# Designing a minibinder against a MarR family regulator

The target was a DNA-binding MarR family transcriptional regulator from Eubacteriales.

Target sequence: MEQNLQQQLNTLKRLYKESDDLYRGIASRFGLTDTAFWILYAISHTEGDCTQNDLCNNWFYPVQTINSSVSKLQKEGLVWLETIPGTRNRKRILLTEAGEQFTERIISKIDELEEEAFLMFTDEERETYISLYQRYNENIRRERDRVLGTLTGL

Starting binder sequence: MKRRKSRAERELEDVRRRYRKVGRAFMEKLRAGTLTPEDREEFLKQAAEFQERIRKLRAEIAAEQ

Structure prediction before any mutation:
């Protein structure tokens, strides 16, 4: 059966939405927004001390989203902030012992789910999947720059 | 592997053990849906106290080296 390019792109967008939907409702079981839940996930997967820069640069969260979500996680008892020694206002984000338990019991189950799903691919399929995703993001970045220039440089 | 620990090191282990127990109790209530606002406020107070004590003990241990 033939698929045109637009049909393939629509399929890809629908799959993206379906993937997000598979995680619906998990955060709310714990009194968290989806955003706060996934920022907590990012904190728990950051090697060493986690800073606002790590969340912004490695996880692509906007700064205002980080500030509001970390404040909520702190009020919920899952994280706390510590001033980095030798600085006046630079802070690292640490898990409380409740946050550590959350990681061990809840976030680890998401890791297990995703690992099992990913293991259903061959090694070659996983490598190809990652490579194609990286290349597509690079292609989008290049085309975005061209399109934005067209929008402004009449 | 040393059996000779300083007083600060022994106290740090005890404080961490107590903090871990409190965190586990909090998480059990969170999972069960029985965590009250009072439970959360109590945990926040206890956690701040544990965190400050741990910070001081770690500074003491570092100064011993």
């Amino acid at each position: 059966m033939e698929q045109n390019l637009q049909q393939q792109l629509n399929t890809l967008k629908r799959l993206y939405k379906e993937s997000d939907d598979l995680y619906r409702g998990i955060a709310s079981r714990f009194g968290l927004t989806d955003t706060a839940f996934w920022i907590l996930y990012a904190i728990s997967h950051t090697e060493g001390d986690c800073t606002q820069n790590d969340l912004c640069n490695n996880w692509f969260y906007p700064v205002q989203t980080i500030n509001s979500s970390v404040s909520k996680l702190q009020k919920e008892g899952l994280v706390w902030l510590e001033t980095i020694p030798g600085t006046r206002n630079r802070k690292r984000i640490l898990l409380t012992e409740a946050g550590e338990q959350f990681t061990e019991r809840i976030i680890s189950k998401i890791d297990e789910l995703e690992e099992e799903a990913f293991l259903m691919f061959t090694d070659e399929e996983r490598e190809t999947y990652i490579s194609l995703y990286q290349r597509y993001n690079e292609n989008i970045r290049r085309e975005r720059d061209r399109v934005l220039g067209t929008l402004t440089g009449l | 592997m040393k059996r000779r620990k300083s007083r600060a090191e022994r106290e740090l282990e005890d404080v961490r053990r107590r903090y871990r127990k409190v965190g586990r109790a909090f998480m059990e209530k969170l999972r069960a849906g029985t965590l009250t606002p009072e439970d959360r406020e109590e945990f926040l107070k206890q956690a701040a106290e544990f965190q400050e004590r741990i910070r001081k003990l770690r500074a003491e241990i570092a100064a011993e080296q």

All structures and binding changes here were computed rather than measured, reflecting how a predictive model pictured and judged each variant's interface.

## Design 1: Y19L and R40W

Binder Y19 lay against target E97 and hydrogen-bonded to its backbone. Binder R40 did the same with target E76 and also formed a salt bridge to it. Replacing both was strongly disfavored by the calculation relative to the reference, meaning the best design so far, here the starting sequence.

The variant could not be placed reliably on the target. Leucine lacks tyrosine's hydroxyl and tryptophan lacks arginine's charge, so either replacement may have removed a polar anchor. Neither was kept.

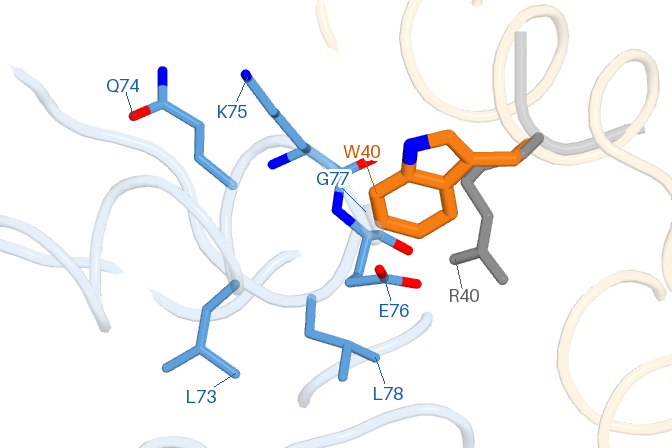
R40W overlaid on the reference pose near target residues L73 to L78, with the old side chain gray, the new one orange and target residues blue. The close-ups each come from a single predicted structure, whose polar contacts are dashed; some don't hold up in repeat predictions, and the text doesn't count them.

## Design 2: Q51E

Q51, on the binder's second helix, rested against target W80. Glutamate in its place was computed to be highly unfavorable, and the reference stood.

No dependable binding pose emerged. Glutamate has nearly the shape of glutamine, which suggests that the cost lay in bringing a charge beside the aromatic ring or in losing the amide.

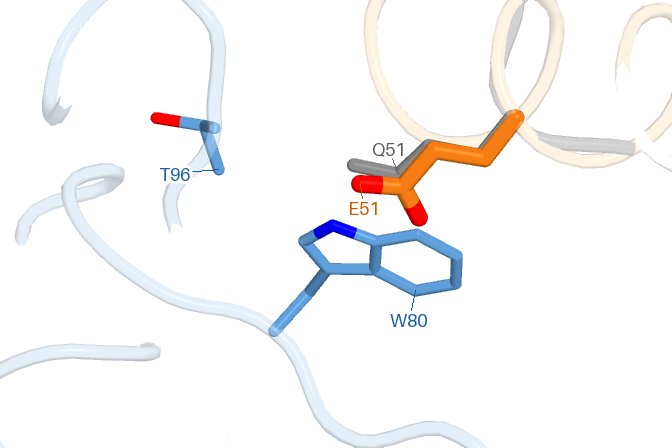
Q51E superimposed on the reference pose, with target W80 and T96.

## Design 3: F43M

This replacement put methionine in place of binder F43, a second-helix residue nestled against target G77, T96 and A98. The calculation disfavored it heavily, so F43 stayed.

The arrangement of the complex became uncertain. Small residues such as glycine and alanine leave a shallow surface close to the backbone, which a flat, rigid ring probably covered better than a flexible chain.

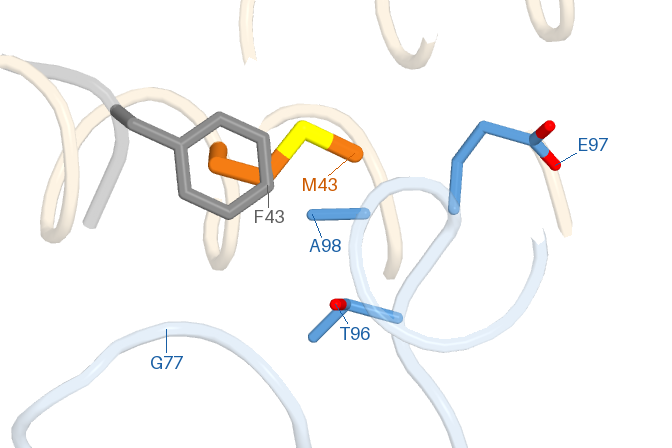
F43M beside target G77, T96, E97 and A98.

## Design 4: Q51L

Leucine replaced binder Q51, the neighbor of target W80. The design was computed to be much less favorable than the reference and was set aside.

The model found no convincing placement for it. A hydrophobic side chain is often a good partner for tryptophan, but glutamine's polar tip or particular shape may have mattered more here.

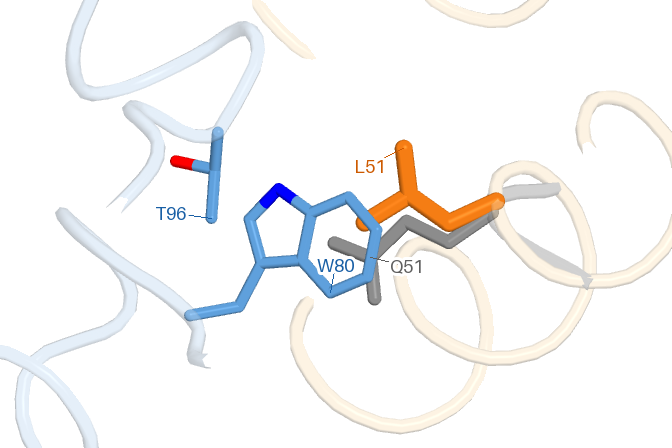
Q51L laid onto the reference pose beside target W80 and T96.

## Design 5: Q51S

Binder Q51, which contacted target W80, was next shortened to serine. This was sharply disfavored by the calculation, and glutamine remained.

The pose was too uncertain to assign contacts. Serine is neutral and polar like glutamine, but it was probably too short to reach the ring.

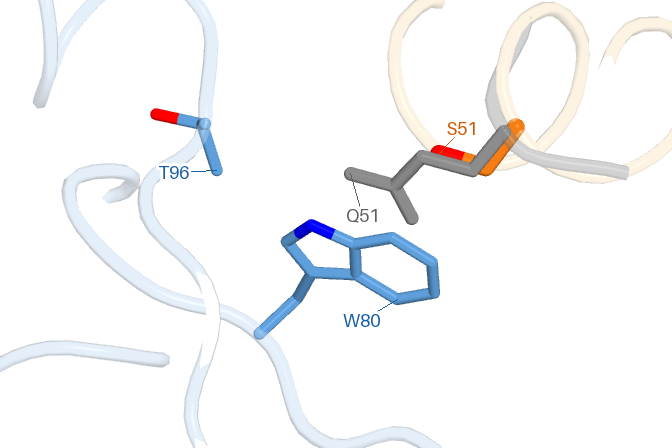
Q51S and target W80 and T96, shown in the reference pose.

## Design 6: R40E

This replacement reversed the charge of R40, the residue on the binder's second helix that held target E76 through a salt bridge and a backbone hydrogen bond. The result was computed to be very unfavorable, leaving the reference unchanged.

No trustworthy complex was predicted. Glutamate would be expected to repel E76, and its charged side chain cannot donate a hydrogen bond to the target backbone.

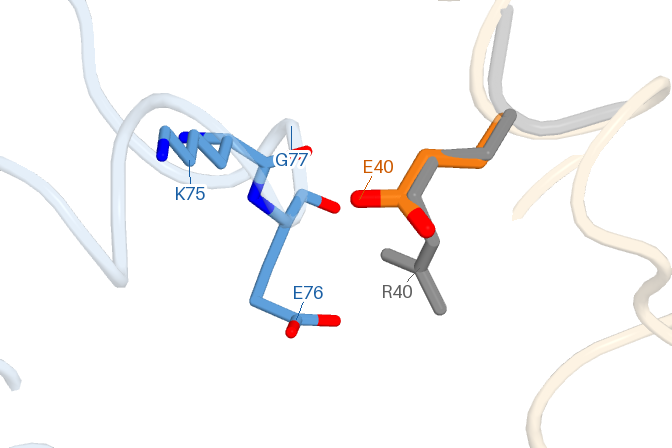
R40E overlaid on the reference pose, with target K75, E76 and G77.

## Design 7: R24S

R24, on the binder's first helix, leaned on target Q101 while sitting near the like charge of target R105. The calculation disfavored serine here by a wide margin, and R24 was retained.

The variant had no well-defined pose. Any relief of repulsion was apparently outweighed, perhaps by the loss of a side chain long enough to lie along Q101.

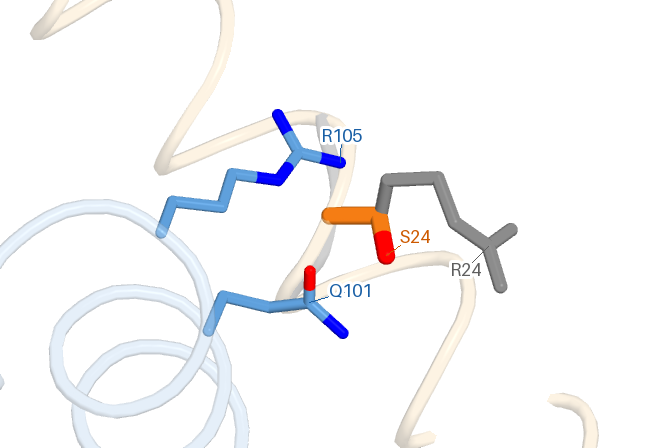
R24S placed on the reference pose near target Q101 and R105.

## Design 8: F26K and Q51M

Binder F26, on the first helix, touched target A98, while binder Q51 touched target W80. Lysine and methionine at these positions were together computed to be strongly unfavorable, and both were dropped.

The model could not settle on a binding mode. Lysine brought charge to a nonpolar contact and methionine removed the amide beside W80, but their effects could not be separated.

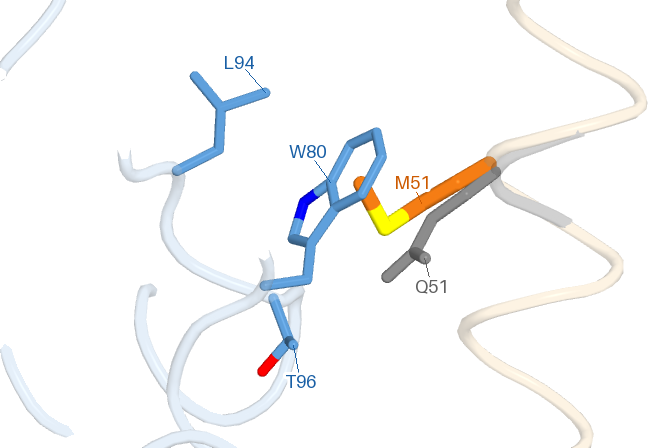
Q51M superimposed on the reference pose, with target W80, L94 and T96.

## Design 9: M27F and R40I

Binder M27 sat against Q101, F102 and I106 on a target helix, and binder R40 paired with target E76. The double replacement was heavily disfavored by the calculation, so the starting sequence remained the reference.

No reliable contacts could be read. Phenylalanine may have crowded the target helix, and isoleucine could make neither of arginine's polar interactions. Either could account for the result.

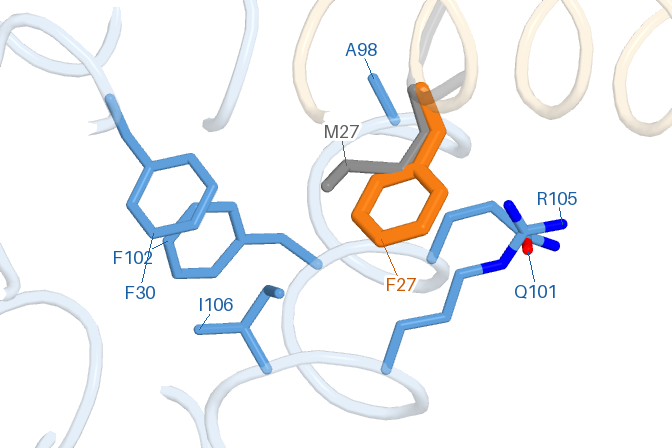
M27F laid onto the reference pose among target F30, A98, Q101, F102, R105 and I106.

## Design 10: R31F

R31, on the binder's first helix, touched target I106 and lay close to the positive charge of target R105. Phenylalanine here was favored by the calculation, and this design became the reference.

Binder F31 packed against target F30, R105 and I106, and binder M27 gained a contact with target A98. The ring probably helped both by removing repulsion and by covering a nonpolar patch. The hydrocarbon stem of an arginine such as R105 can form part of such a patch.

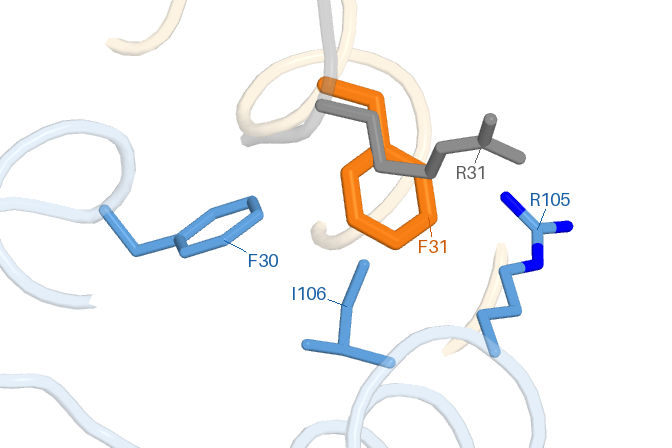
R31F with target F30, R105 and I106.

## Design 11: E28D

In the reference, E28 on the binder's first helix formed a salt bridge with target R105. Shortening it to aspartate was computed to be favorable, and D28 was carried forward with F31.

The salt bridge persisted, and binder R24 regained its packing against target Q101. With one fewer rotatable bond, aspartate may have held the charge pair at a smaller cost in flexibility, although the contacts did not establish this.

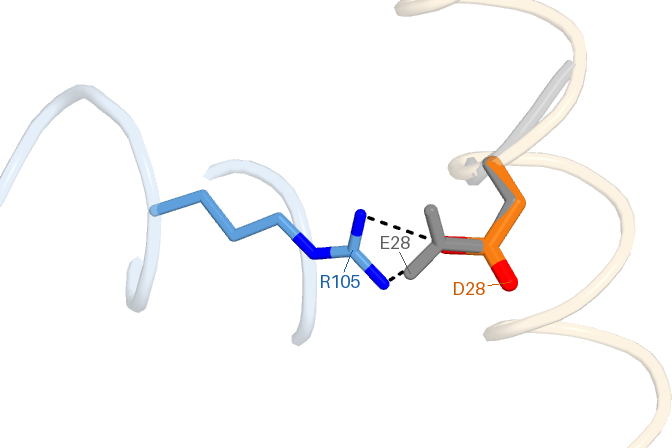
E28D next to target R105.

## Design 12: L44N

L44, on the binder's second helix, only grazed target Q74, K75 and G77. The calculation strongly disfavored asparagine at this position, and leucine was kept.

N44 made a hydrogen bond to the backbone of target K75, so the contacts did not explain the result. Asparagine is a poorer helix former than leucine and is costlier to withdraw from water, and either effect might have outweighed the new bond.

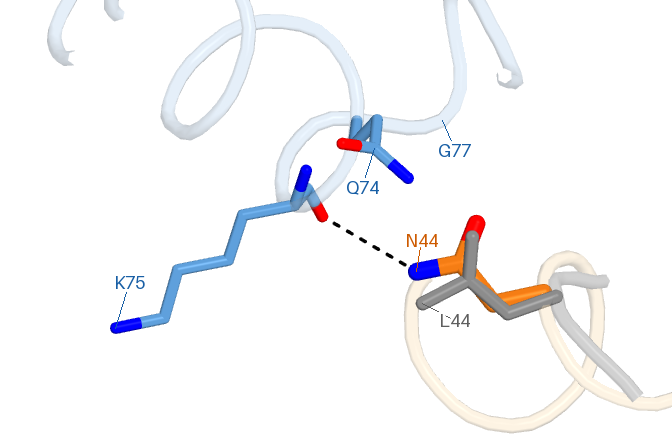
L44N alongside target Q74, K75 and G77.

## Design 13: R24N and Q51W

Binder R24 lay along target Q101, and binder Q51 met target W80. With asparagine and tryptophan in their places, the design was computed to be far less favorable than the reference and went no further.

Its position on the target was unresolved. Asparagine may have been too short or tryptophan too bulky, but neither was tested alone.

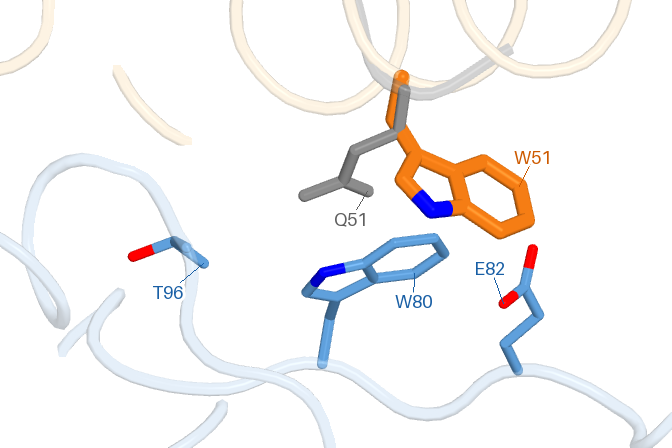
Q51W overlaid on the reference pose near target W80, E82 and T96.

## Design 14: F43Y

This replacement added a hydroxyl to binder F43, the ring covering target G77, T96 and A98. It was disfavored by the calculation, and the reference kept phenylalanine.

Y43 preserved that packing and added hydrogen bonds to T96 and the backbone of A98, so the contacts alone gave no reason for the decline. A buried hydroxyl gives up its bonds to water, and in this sequence the new bonds may not have repaid that cost.

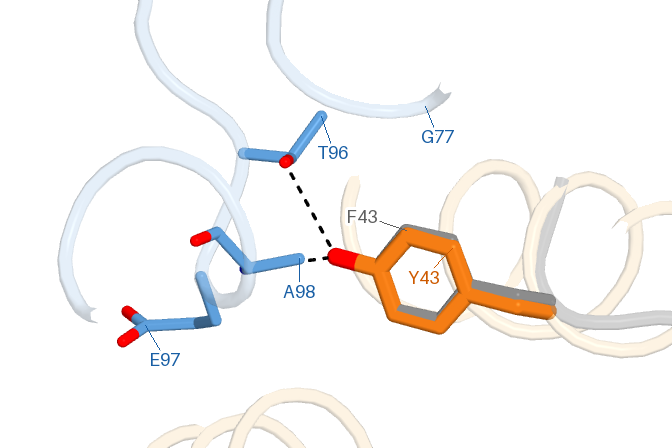
F43Y against target G77, T96, E97 and A98.

## Design 15: R55A

R55, on the binder's second helix, had no consistent contact with the target. Its replacement by alanine was computed to be highly unfavorable and was not adopted.

A55 had no consistent contact either, leaving the result unexplained by the interface. The arginine might have supported the binder's own fold or its charge balance.

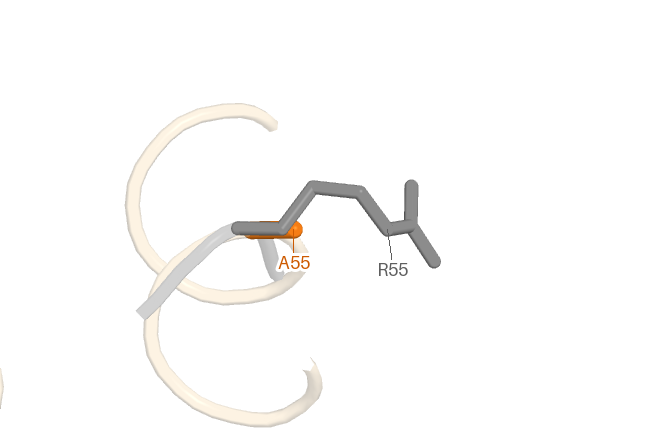
R55A, with no target residue near enough to be drawn.

## Design 16: M27V

In the reference, M27 on the binder's first helix contacted target A98, Q101 and F102. The calculation favored valine, which joined D28 and F31 in the new reference.

V27 kept those partners and also touched target R105, while binder L30 and F31 both picked up contacts with target F102. The compact side chain may have let its neighbors settle closer to the target helix.

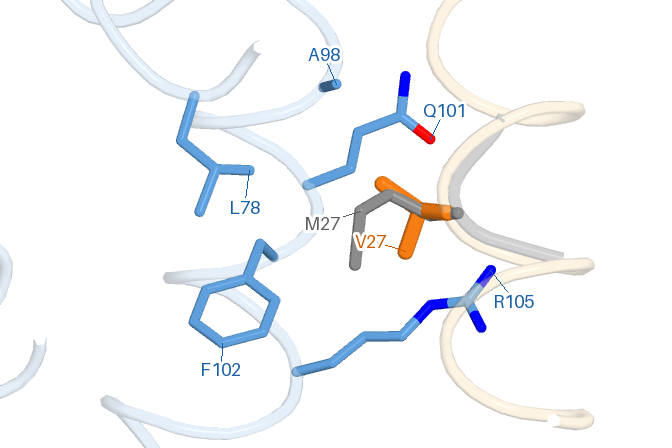
M27V among target L78, A98, Q101, F102 and R105.

## Design 17: L30W and F43Y

Binder L30, on the first helix, rested on target F30 and F102, and binder F43 covered target G77, T96 and A98. The two replacements together were computed to be favorable, and both entered the reference.

Binder W30 packed against target F30, L78 and F102 and hydrogen-bonded to the backbone of target F30. Binder Y43 lay on G77 and A98, with hydrogen bonds to T96 and the A98 backbone. Tryptophan plausibly suited its site by combining a broad nonpolar face with a hydrogen-bond donor. The earlier result for F43Y alone hints that W30 drove the gain. However, L30W was never tested alone, and V27 had since been introduced, so the credit remained uncertain.

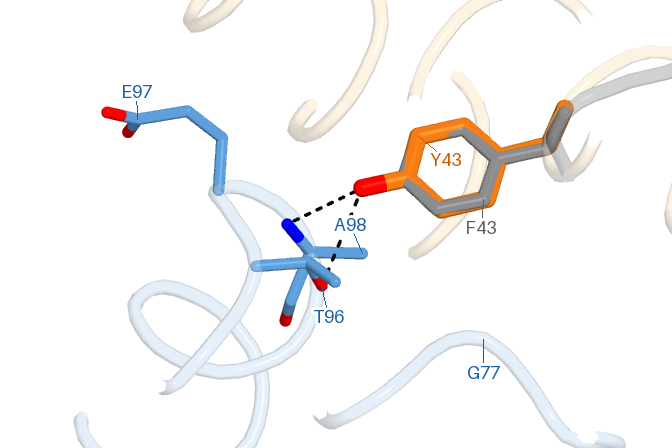
F43Y with target G77, T96, E97 and A98 nearby.

## Design 18: R24E

Binder R24 now both packed against and hydrogen-bonded to target Q101, still near target R105. Reversing its charge was neither clearly favored nor disfavored by the calculation, and the reference kept arginine.

E24 maintained the packing on Q101 but lost the hydrogen bond. Relief of repulsion from R105 may have offset that loss. Taken with R24S, this suggests that reach mattered more than the sign of the charge.

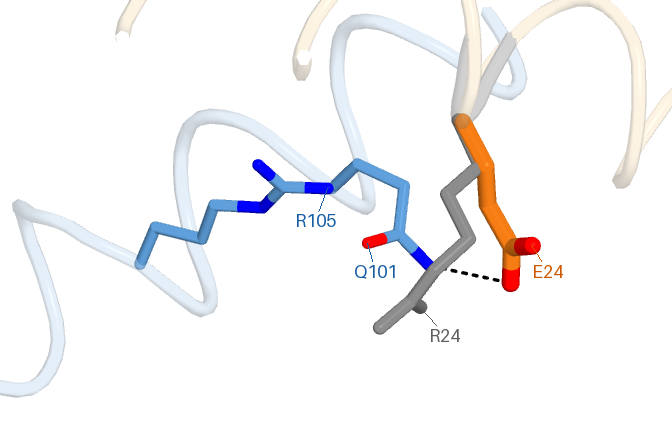
R24E beside target Q101 and R105.

## What the predictions favored against this target

Design 17 was the best overall. It carried M27V, E28D, L30W, R31F and F43Y, had a confidently predicted interface, and was computed to be far more favorable than the starting binder.

Final binder sequence: MKRRKSRAERELEDVRRRYRKVGRAFVDKWFAGTLTPEDREEYLKQAAEFQERIRKLRAEIAAEQ

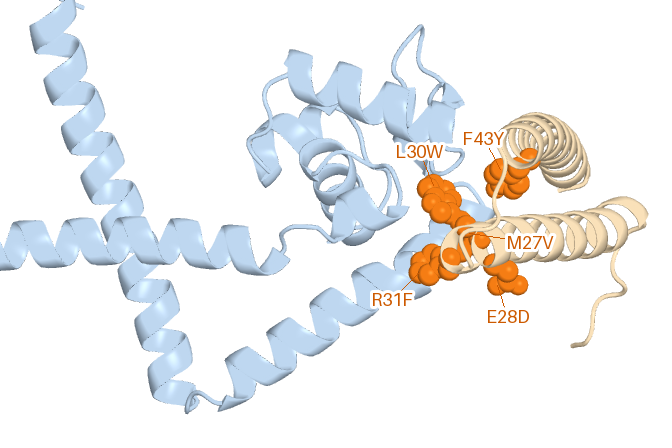
The whole final complex, with the target pale blue, the binder pale orange and side chains that differ from the start as orange spheres.

On the binder's first helix, the predictions favored a hydrophobic cluster around target F30, F102 and I106, with compact valine at 27, phenylalanine at 31 and, when paired with Y43, tryptophan at 30. Aspartate at 28 was preferred to glutamate as the partner of target R105. Position 24 appeared to need enough length to reach target Q101, with either charge accepted. Binder Y19 and R20 met target E97 and binder F26 met target A98, although their individual contributions were not isolated.

On the second helix, the predictions favored arginine at 40 opposite target E76, an aromatic ring at 43 over target G77 and A98, and glutamine at 51 against target W80. Tyrosine at 43 was favored only in combination.

The replacements to avoid, according to the calculation, were an acid at 40, serine at 24, methionine at 43, and glutamate, leucine or serine at 51. L44N and R55A were also strongly disfavored, so a position with little predicted contact was not necessarily free to change.